Q: The target is a lipocalin-like domain-containing protein from Cellulophaga.

Target sequence: MKKLLLILFAVVLTTSCSKNESSAIVGTWSSDFSVSFEGQEEQSSKDEWKFDSDKMGTFKKFTNGDLKSSTTFTWSQSGEKYTVEYVEGRSNDVFKIVKVAGYTTLEDSNGYTAAIKE

Starting minibinder sequence: DEEEEELTDEEIEELIELLKELFRIYRPTDDSSTILFFALVAQAARNTDFKDFFKHLKQRIRDALERGELIRVWVEGGTVVIEVGDEPFTMKRR

Co-folded model of the target and the binder:
């Protein structure tokens, strides 16, 4: 009984230490625009990915400043590719980190810029 | 989802090609702004919150090219302006 508790304690400590690792993807990335044309009020939209160091994250979408959806995801890295798996409501994404005009960006699997690092 | 007037991938690519051709003519003075502009247009064009904007812009550009109307593209104060005939369209990264 007591020996098993010591083993579990050591495992917990090792797990905690591994969570201090970080990746270039960790942080907040967003795509935030507004548009307007004749006779229309300005429209805005923001997509936000927050990558946490524990291989988890949160995706949020805002329309005209209002939170429209929020979902959690897991992520993993293989080489230059980061695979994002959403818990619900959204198909997987595969990103690469790419520098564009001095900005650090996420490029999607189609070669389009999905977000810029905040 | 019920009023789905999304641009298709083919329509987005066509819009980007039209804008690239206009850019070759109008070459802005800030290469960073131009590169960022094209990176941003493809993402914004896929965003359904902006479907009416890009659908109207694409149609106006196509009509203007067929009729020989003037189209101008520039960047001013962090805003991309596309003027098709006398109709302005603006896009701003926030």
């Amino acid at each position: 009984m007591k020996k098993l508790l010591l083993i579990l304690f050591a495992v917990v400590l090792t797990t905690s230490c591994s969570k201090n690792e970080s990746s270039a993807i960790v942080g907040t990335w967003s795509s935030d625009f507004s548009v307007s044309f004749e006779g229309q009020e300005e429209q805005s939209s923001k997509d936000e990915w927050k990558f946490d160091s524990d291989k988890m994250g949160t995706f949020k979408k805002f329309t005209n400043g209002d939170l429209k959806s929020s979902t959690t995801f897991t992520w993993s890295q293989s080489g230059e590719k980061y695979t994002v798996e959403y818990v619900e409501g959204r198909s997987n994404d595969v990103f690469k980190i790419v520098k564009v005009a001095g900005y650090t960006t996420l490029e999607d699997s189609n070669g389009y810029t999905a977000a810029i690092k905040e | 989802d019920e009023e789905e007037e999304e641009l298709t991938d083919e329509e987005i690519e066509e819009l980007i090609e039209l804008l690239k051709e206009l850019f070759r003519i109008y070459r802005p003075t800030d290469d960073s702004s131009t590169i960022l502009f094209f990176a941003l247009v493809a993402q914004a064009a896929r965003n359904t919150d902006f479907k009416d904007f890009f659908k109207h812009l694409k149609q106006r550009i196509r009509d203007a090219l067929e009729r020989g109307e003037l189209i101008r593209v520039w960047v001013e104060g962090g805003t991309v302006v596309i003027e098709v005939g006398d109709e302005p369209f603006t896009m701003k990264r926030r």

A: All structures and binding effects discussed here are computed predictions, not measurements.

Q: What is the predicted binding outcome of Ala42Leu with Lys92Arg in the binder?

A: Essentially unchanged binding. In helix 2, Leu42 rests against the target's Tyr112, as alanine does. In strand 3, Arg92 keeps the backbone hydrogen bond to the target's Ser34 and adds a salt bridge with its Glu42. The extra bulk and charge pairing bring no net gain, so the starting design remains the current lead.

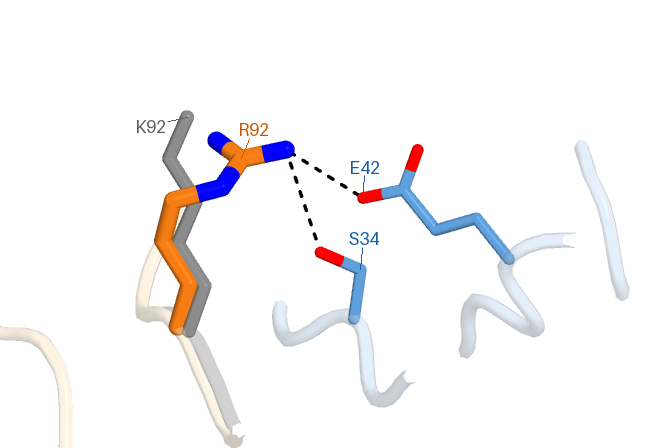
Lys92Arg beside the target's Ser34 and Glu42, with the old side chain gray, the new one orange and target residues blue. Here and below, any dashes link polar atoms that lie close in one sampled model; only those that persist from model to model count as bonds in the text.

Q: Can Leu40Tyr with Asn47Tyr be regarded as beneficial for engaging the target?

A: No, the pair is predicted to be detrimental and is dropped. Tyr40 in helix 2 still meets the target's Phe33. In the following loop, Asn47 hydrogen-bonds to the target's Ser45 and Lys61, whereas Tyr47 contacts and hydrogen-bonds to its Asp47 instead. Large rings may fit poorly here, though either substitution could be responsible.

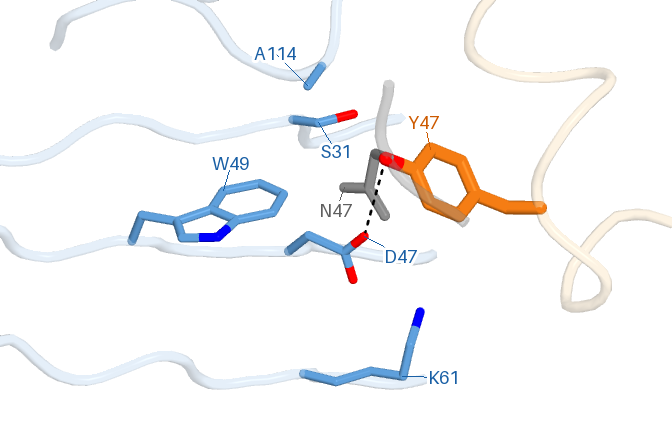
Asn47Tyr near the target's Asp47 and Lys61, with the old binder laid onto the new pose.

Q: Is the Ile35Leu mutant predicted to bind more strongly?

A: No, it appears comparable. Both side chains lie against the target's Ala101 from helix 2, suggesting that this small hydrophobic contact tolerates either shape. Ile35 stays.

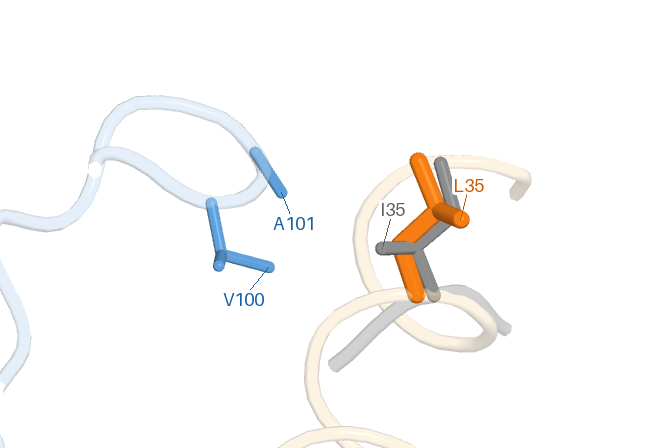
Ile35Leu with the target's Val100 and Ala101.

Q: Is Glu87Asp predicted to bind worse than the current lead?

A: No, it is about equivalent and is not kept. Shortening this strand 3 side chain still leaves a negative charge near the target's Glu38. The binder's Pro88 gains a backbone hydrogen bond to that glutamate, with no evident benefit.

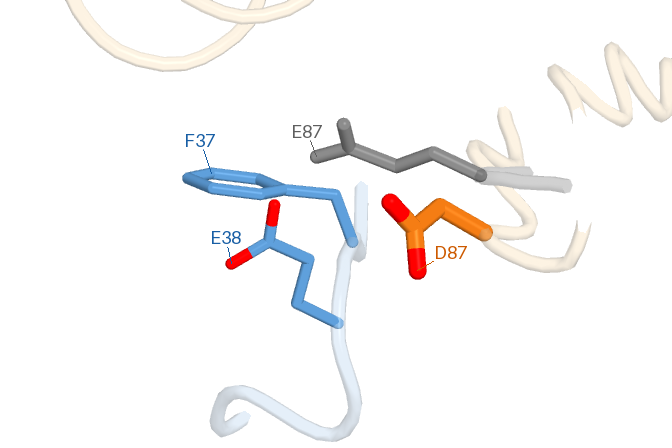
Glu87Asp with the target's Phe37 and Glu38.

Q: How would you characterise the predicted effect of Ala39Arg?

A: Binding is about unchanged. Ala39 in helix 2 only grazes the target's Val100 and Thr113. Arginine reaches along Val100 and forms a salt bridge with the target's Glu107, while the binder's Leu36 also meets Val100. Exposed salt bridges often barely repay the cost of shedding water, which may apply here. Ala39 stays.

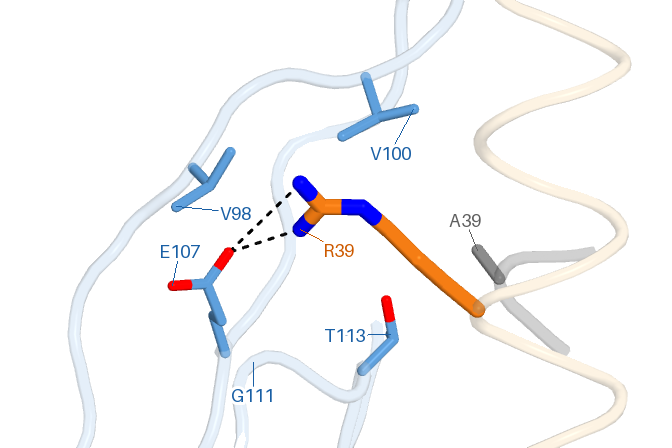
Ala39Arg with the target's Val100, Glu107 and Thr113.

Q: Can Pro88Glu be considered beneficial?

A: No, it is predicted to be inconsequential. Pro88 in strand 3 makes only glancing contact with the target's Ser36, Phe37 and Glu38. Glutamate forms a backbone hydrogen bond with Glu38, and the binder's Lys92 gains a salt bridge to the target's Glu42. Placing another acid near Glu38 might offset those gains. The current lead stands.

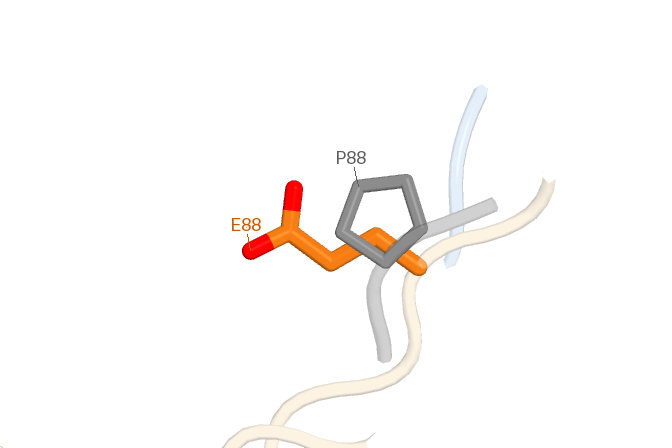
Pro88Glu, with no target residue close enough to be drawn.

Q: Is Pro88Arg predicted to bind more strongly?

A: Yes, it appears to, and it becomes the current lead. Arg88 pairs backbone to backbone with the target's Glu38 and makes a further hydrogen bond to it through its own backbone. The binder's Glu87 now lies against the target's Phe37, and the binder's Phe37 meets the target's Phe33. Since glutamate also allows the pairing, removing proline seems insufficient. Positive charge may suit this acidic neighbourhood, although no salt bridge appears.

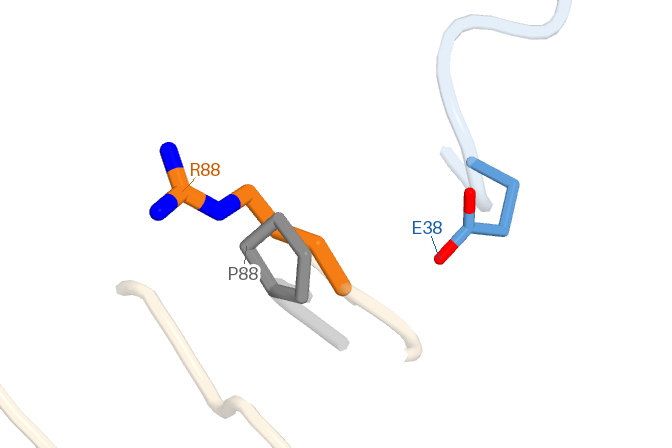
Pro88Arg with the target's Glu38.

Q: Is Ile35Met with Lys92Glu expected to bind worse than the current lead?

A: Yes, it is worse and is set aside. Ile35 lightly brushes the target's Val100 in the current lead, while methionine finds no stable partner. Glu92 keeps its backbone bond to the target's Ser34 but puts negative charge near the target's Glu42. The binder's Phe37 and Leu40 also lose contacts, though its Met91 gains one. Repulsion and looser packing are both plausible causes.

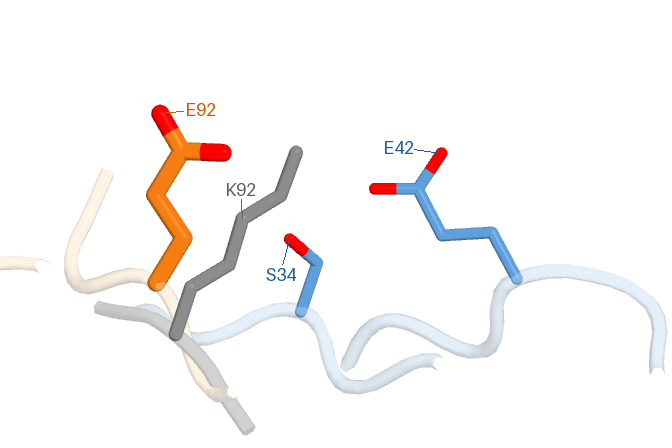
Lys92Glu with the target's Ser34 and Glu42.

Q: What binding outcome is predicted for Phe50Arg with Phe53Gly?

A: Greatly impaired binding, so both phenylalanines stay. From its loop, Phe50 spreads across the target's Phe33, Val35, Gln43, Ser44 and Ser45, but arginine retains only Gln43. Phe53 in helix 3 covers the target's Val35 and Ser36, while glycine merely skims its Phe37. The binder's Asn47 and Asp49 also lose their hydrogen bonds to the target's Ser45. Together the rings probably bury this strand surface and position the polar loop, but their separate contributions are unresolved.

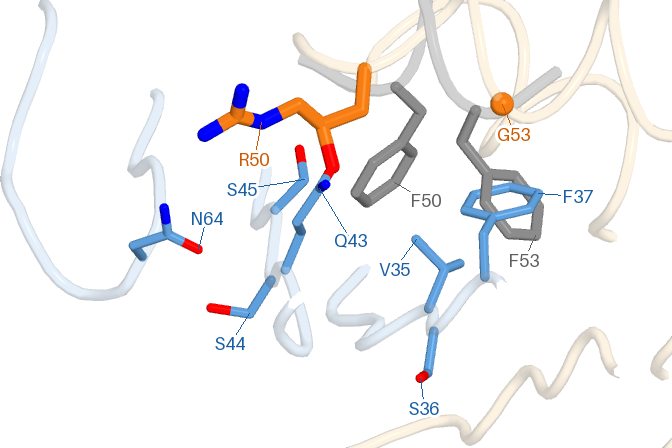
Phe50Arg and Phe53Gly with the target's Val35, Ser36, Phe37, Gln43, Ser44 and Ser45.

Q: Can Gln43Thr with Arg93Asn be regarded as beneficial?

A: Yes, the predicted benefit is large, and this mutant becomes the current lead. In helix 2, Gln43 leans on the target's Ala114, whereas Thr43 hydrogen-bonds to the backbone of its Thr113. In strand 3, Arg93 lies against the target's Ile116, while Asn93 only brushes Asp32, Phe33 and Ile116 there. The binder's Met91 gains contact with the target's Phe33, as its Phe37, Leu40 and Ala42 each give up a contact. Shorter side chains may let the surfaces settle together better, but neither substitution can take sole credit.

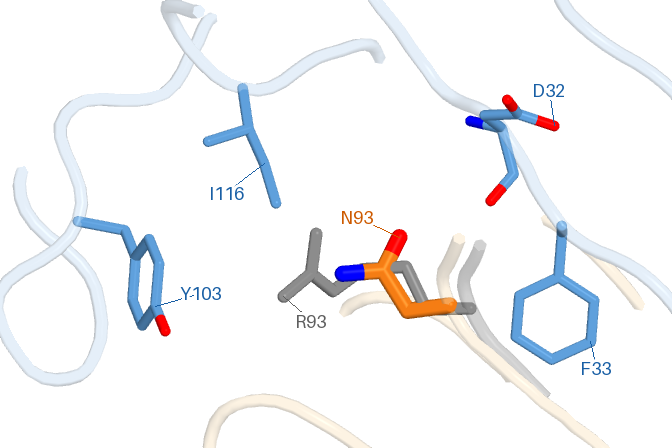
Arg93Asn with the target's Asp32, Phe33, Tyr103 and Ile116.

Q: Is the Glu87Asp and Thr90Glu mutant predicted to bind more strongly?

A: No, it appears to bind more weakly and is dropped. Glu87 now rests on the target's Phe37 and Glu38, with a hydrogen bond from its backbone to Glu38. Aspartate keeps only the Phe37 contact and sits unfavourably near Glu38's charge. Glu90 preserves strand pairing with the target's Ser36 but loses threonine's additional hydrogen bonds to it. Either loss could matter.

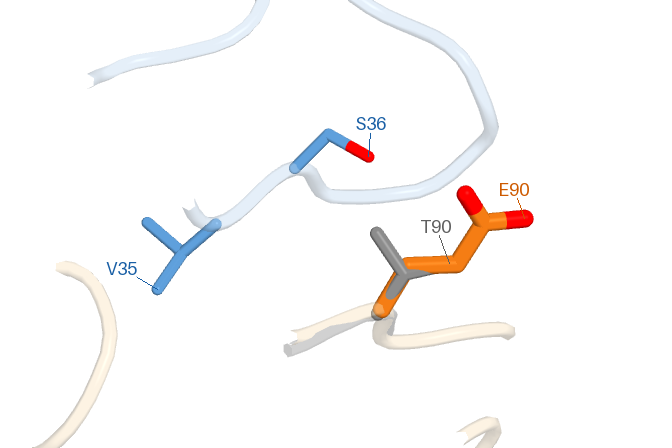
Thr90Glu with the target's Val35 and Ser36.

Q: Is Asp1Asn with Ser32Ala predicted to be worse at binding than the current lead?

A: Yes, it is worse, and neither is kept. Position 1 has no lasting target contact in either form. In helix 2, Ala32 sits more firmly against the target's Ala101 than serine does. Some packing is gained elsewhere, but the binder's Thr90 loses a hydrogen bond to the target's Ser36. The local contacts offer no clear explanation.

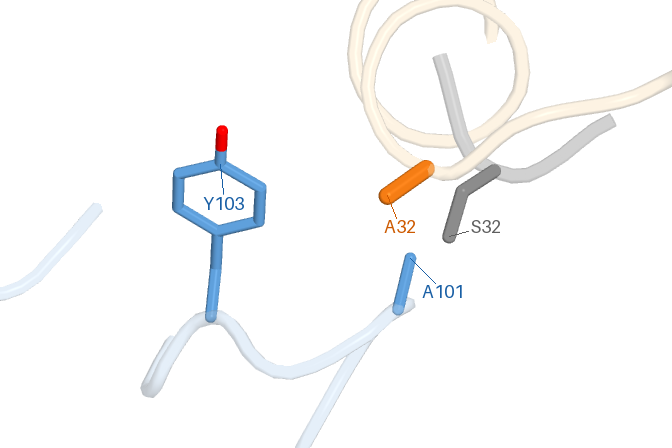
Ser32Ala with the target's Ala101 and Tyr103.

Q: How would you characterise the predicted outcome of Ile61Leu with Asn93Arg?

A: Impaired binding, so the current lead stands. Position 61 in helix 3 stays clear of the target. Restoring Arg93 brings back contact with the target's Ile116 and adds a hydrogen bond to its Tyr103, so extra contacts do not guarantee a better design. This fits a preference for the smaller asparagine, though Leu61 could instead disturb the binder's own packing.

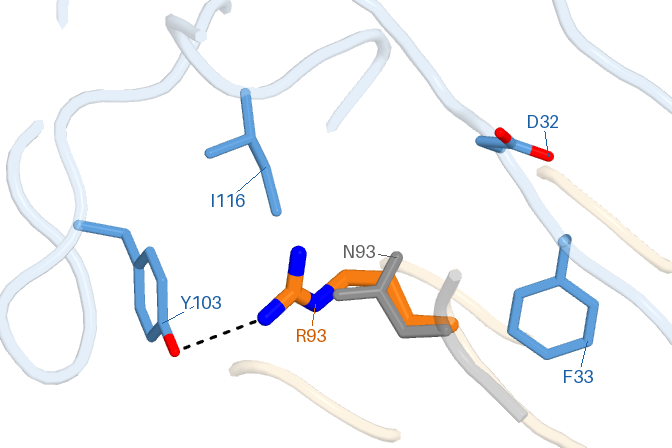
Asn93Arg with the target's Asp32, Phe33, Tyr103 and Ile116.

Q: Can Glu87Asp alone be regarded as beneficial in the current lead?

A: No, it is predicted to be detrimental, and Glu87 stays. Aspartate still touches the target's Phe37 but loses the packing and hydrogen bond with its Glu38. The same substitution is neutral in the starting design, where Glu87 lacks those contacts, so its cost seems to depend on the surrounding interface. It could also account for the decline seen alongside Thr90Glu.

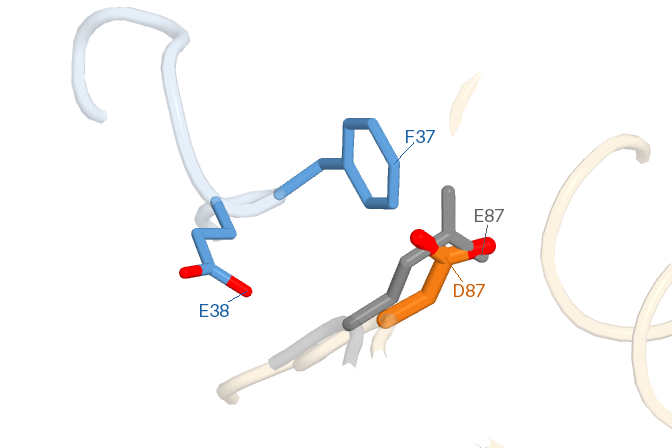
Glu87Asp with the target's Phe37 and Glu38.

Q: Is Ile16Val with Asp86Glu predicted to bind more strongly?

A: No, it appears weaker and is not adopted. Position 16 in helix 1 makes no persistent target contact, and either acid at loop position 86 only grazes the target's Glu38. The binder's Leu36 gains contact with the target's Ile116, while its Thr90 loses a hydrogen bond to the target's Ser36. Any effect is probably indirect.

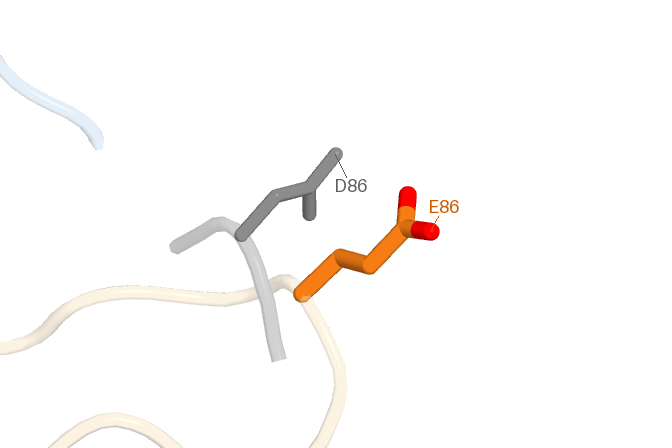
Asp86Glu, with no target residue close enough to be drawn.

Q: Is Ala44Leu expected to bind worse than the current lead?

A: Yes, it is worse, so Ala44 stays. Both residues meet the target's Phe33 from helix 2, but the surroundings rearrange. The binder's Ala39 gains hydrogen bonding to the target's Thr113, and its Leu36 replaces Leu40 against the target's Ile116. The binder's Arg46 loses its hydrogen bond to the target's Tyr112, and its Glu87 leaves the target's Phe37. Leucine may be too bulky, nudging the helix out of place.

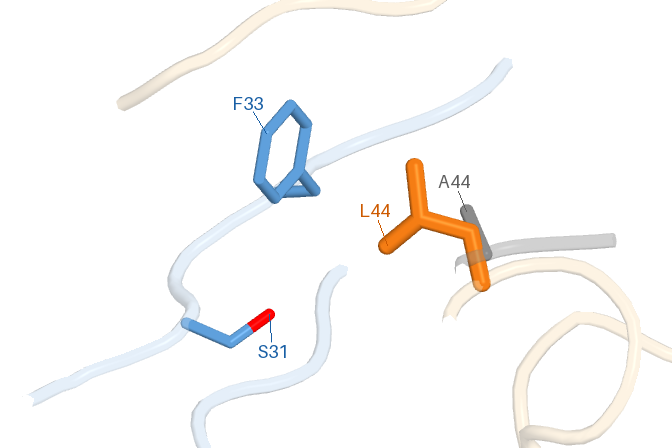
Ala44Leu with the target's Ser31 and Phe33.

Q: What is the predicted outcome of Thr43Val with Phe54Val?

A: Severely impaired binding, and both are dropped. Valine resembles threonine in shape but lacks its hydroxyl, so position 43 trades the hydrogen bond to the target's Thr113 backbone for contact with its Phe33. In helix 3, Val54 loses phenylalanine's light touch on the target's Phe33 and Val35. The binder's Leu36, Leu40 and Ala44 lose contacts, while its Ile16, Ile35 and Ala42 gain others. The missing hydroxyl is a plausible cause, but so is losing a ring that may support the binder's fold.

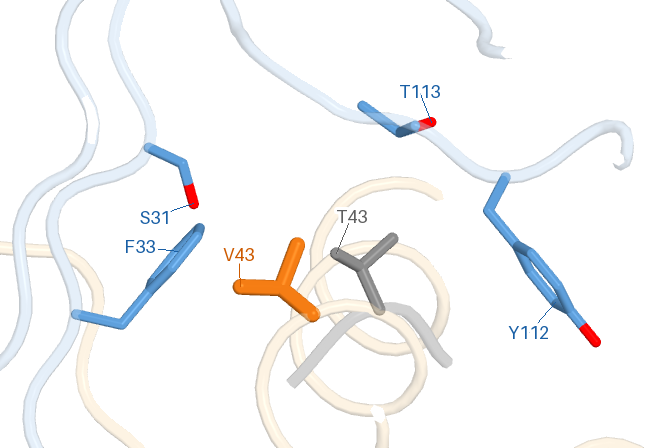
Thr43Val with the target's Phe33, Tyr112 and Thr113.

Q: Which design comes out best overall?

A: The one carrying Gln43Thr, Pro88Arg and Arg93Asn. It is predicted to bind far better than the starting design, with a confidently modelled interface.

Final sequence: DEEEEELTDEEIEELIELLKELFRIYRPTDDSSTILFFALVATAARNTDFKDFFKHLKQRIRDALERGELIRVWVEGGTVVIEVGDERFTMKNR

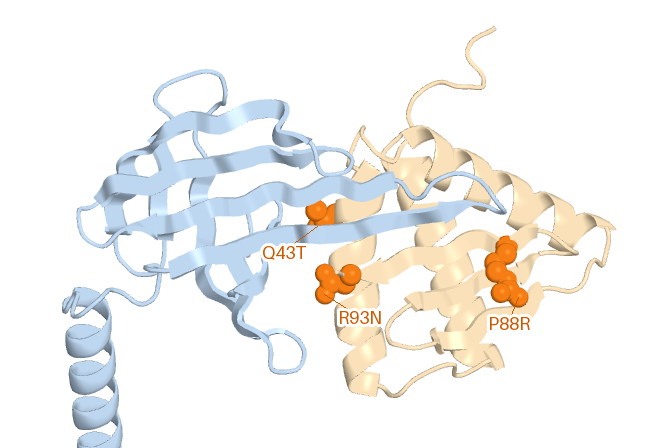
The final complex, with the target pale blue, the binder pale orange and side chains that differ from the start as orange spheres.

Q: What does this target want from a binder?

A: The predictions favor aromatic rings at binder positions 50 and 53, covering the target's strand from Phe33 to Phe37 and the neighbouring Gln43 to Ser45. Beside them, the binder's Asn47 and Asp49 supply hydrogen bonds to the target's Ser45, and Asp49 pairs with its Lys61.

They also favor a binder strand running along the target's Asp32 to Glu38, paired through the backbones of Arg88, Thr90, Lys92 and Arg94. Arginine does better than proline or glutamate at 88, and glutamate better than aspartate at 87 once it engages the target's Glu38. In helix 2, the preferred design has aliphatic residues at 35, 36 and 40, a small alanine at 44, and Thr43 bonding to the target's backbone. That threonine is favored together with a compact Asn93.

The predictions argue against removing both central rings, crowding position 44 or shortening Glu87. Less certainly, since these changes come in pairs, they discourage an acid at 92, tyrosines at 40 and 47, and valines at 43 and 54. Added salt bridges from positions 39 and 92 bring no predicted gain in the mutants examined.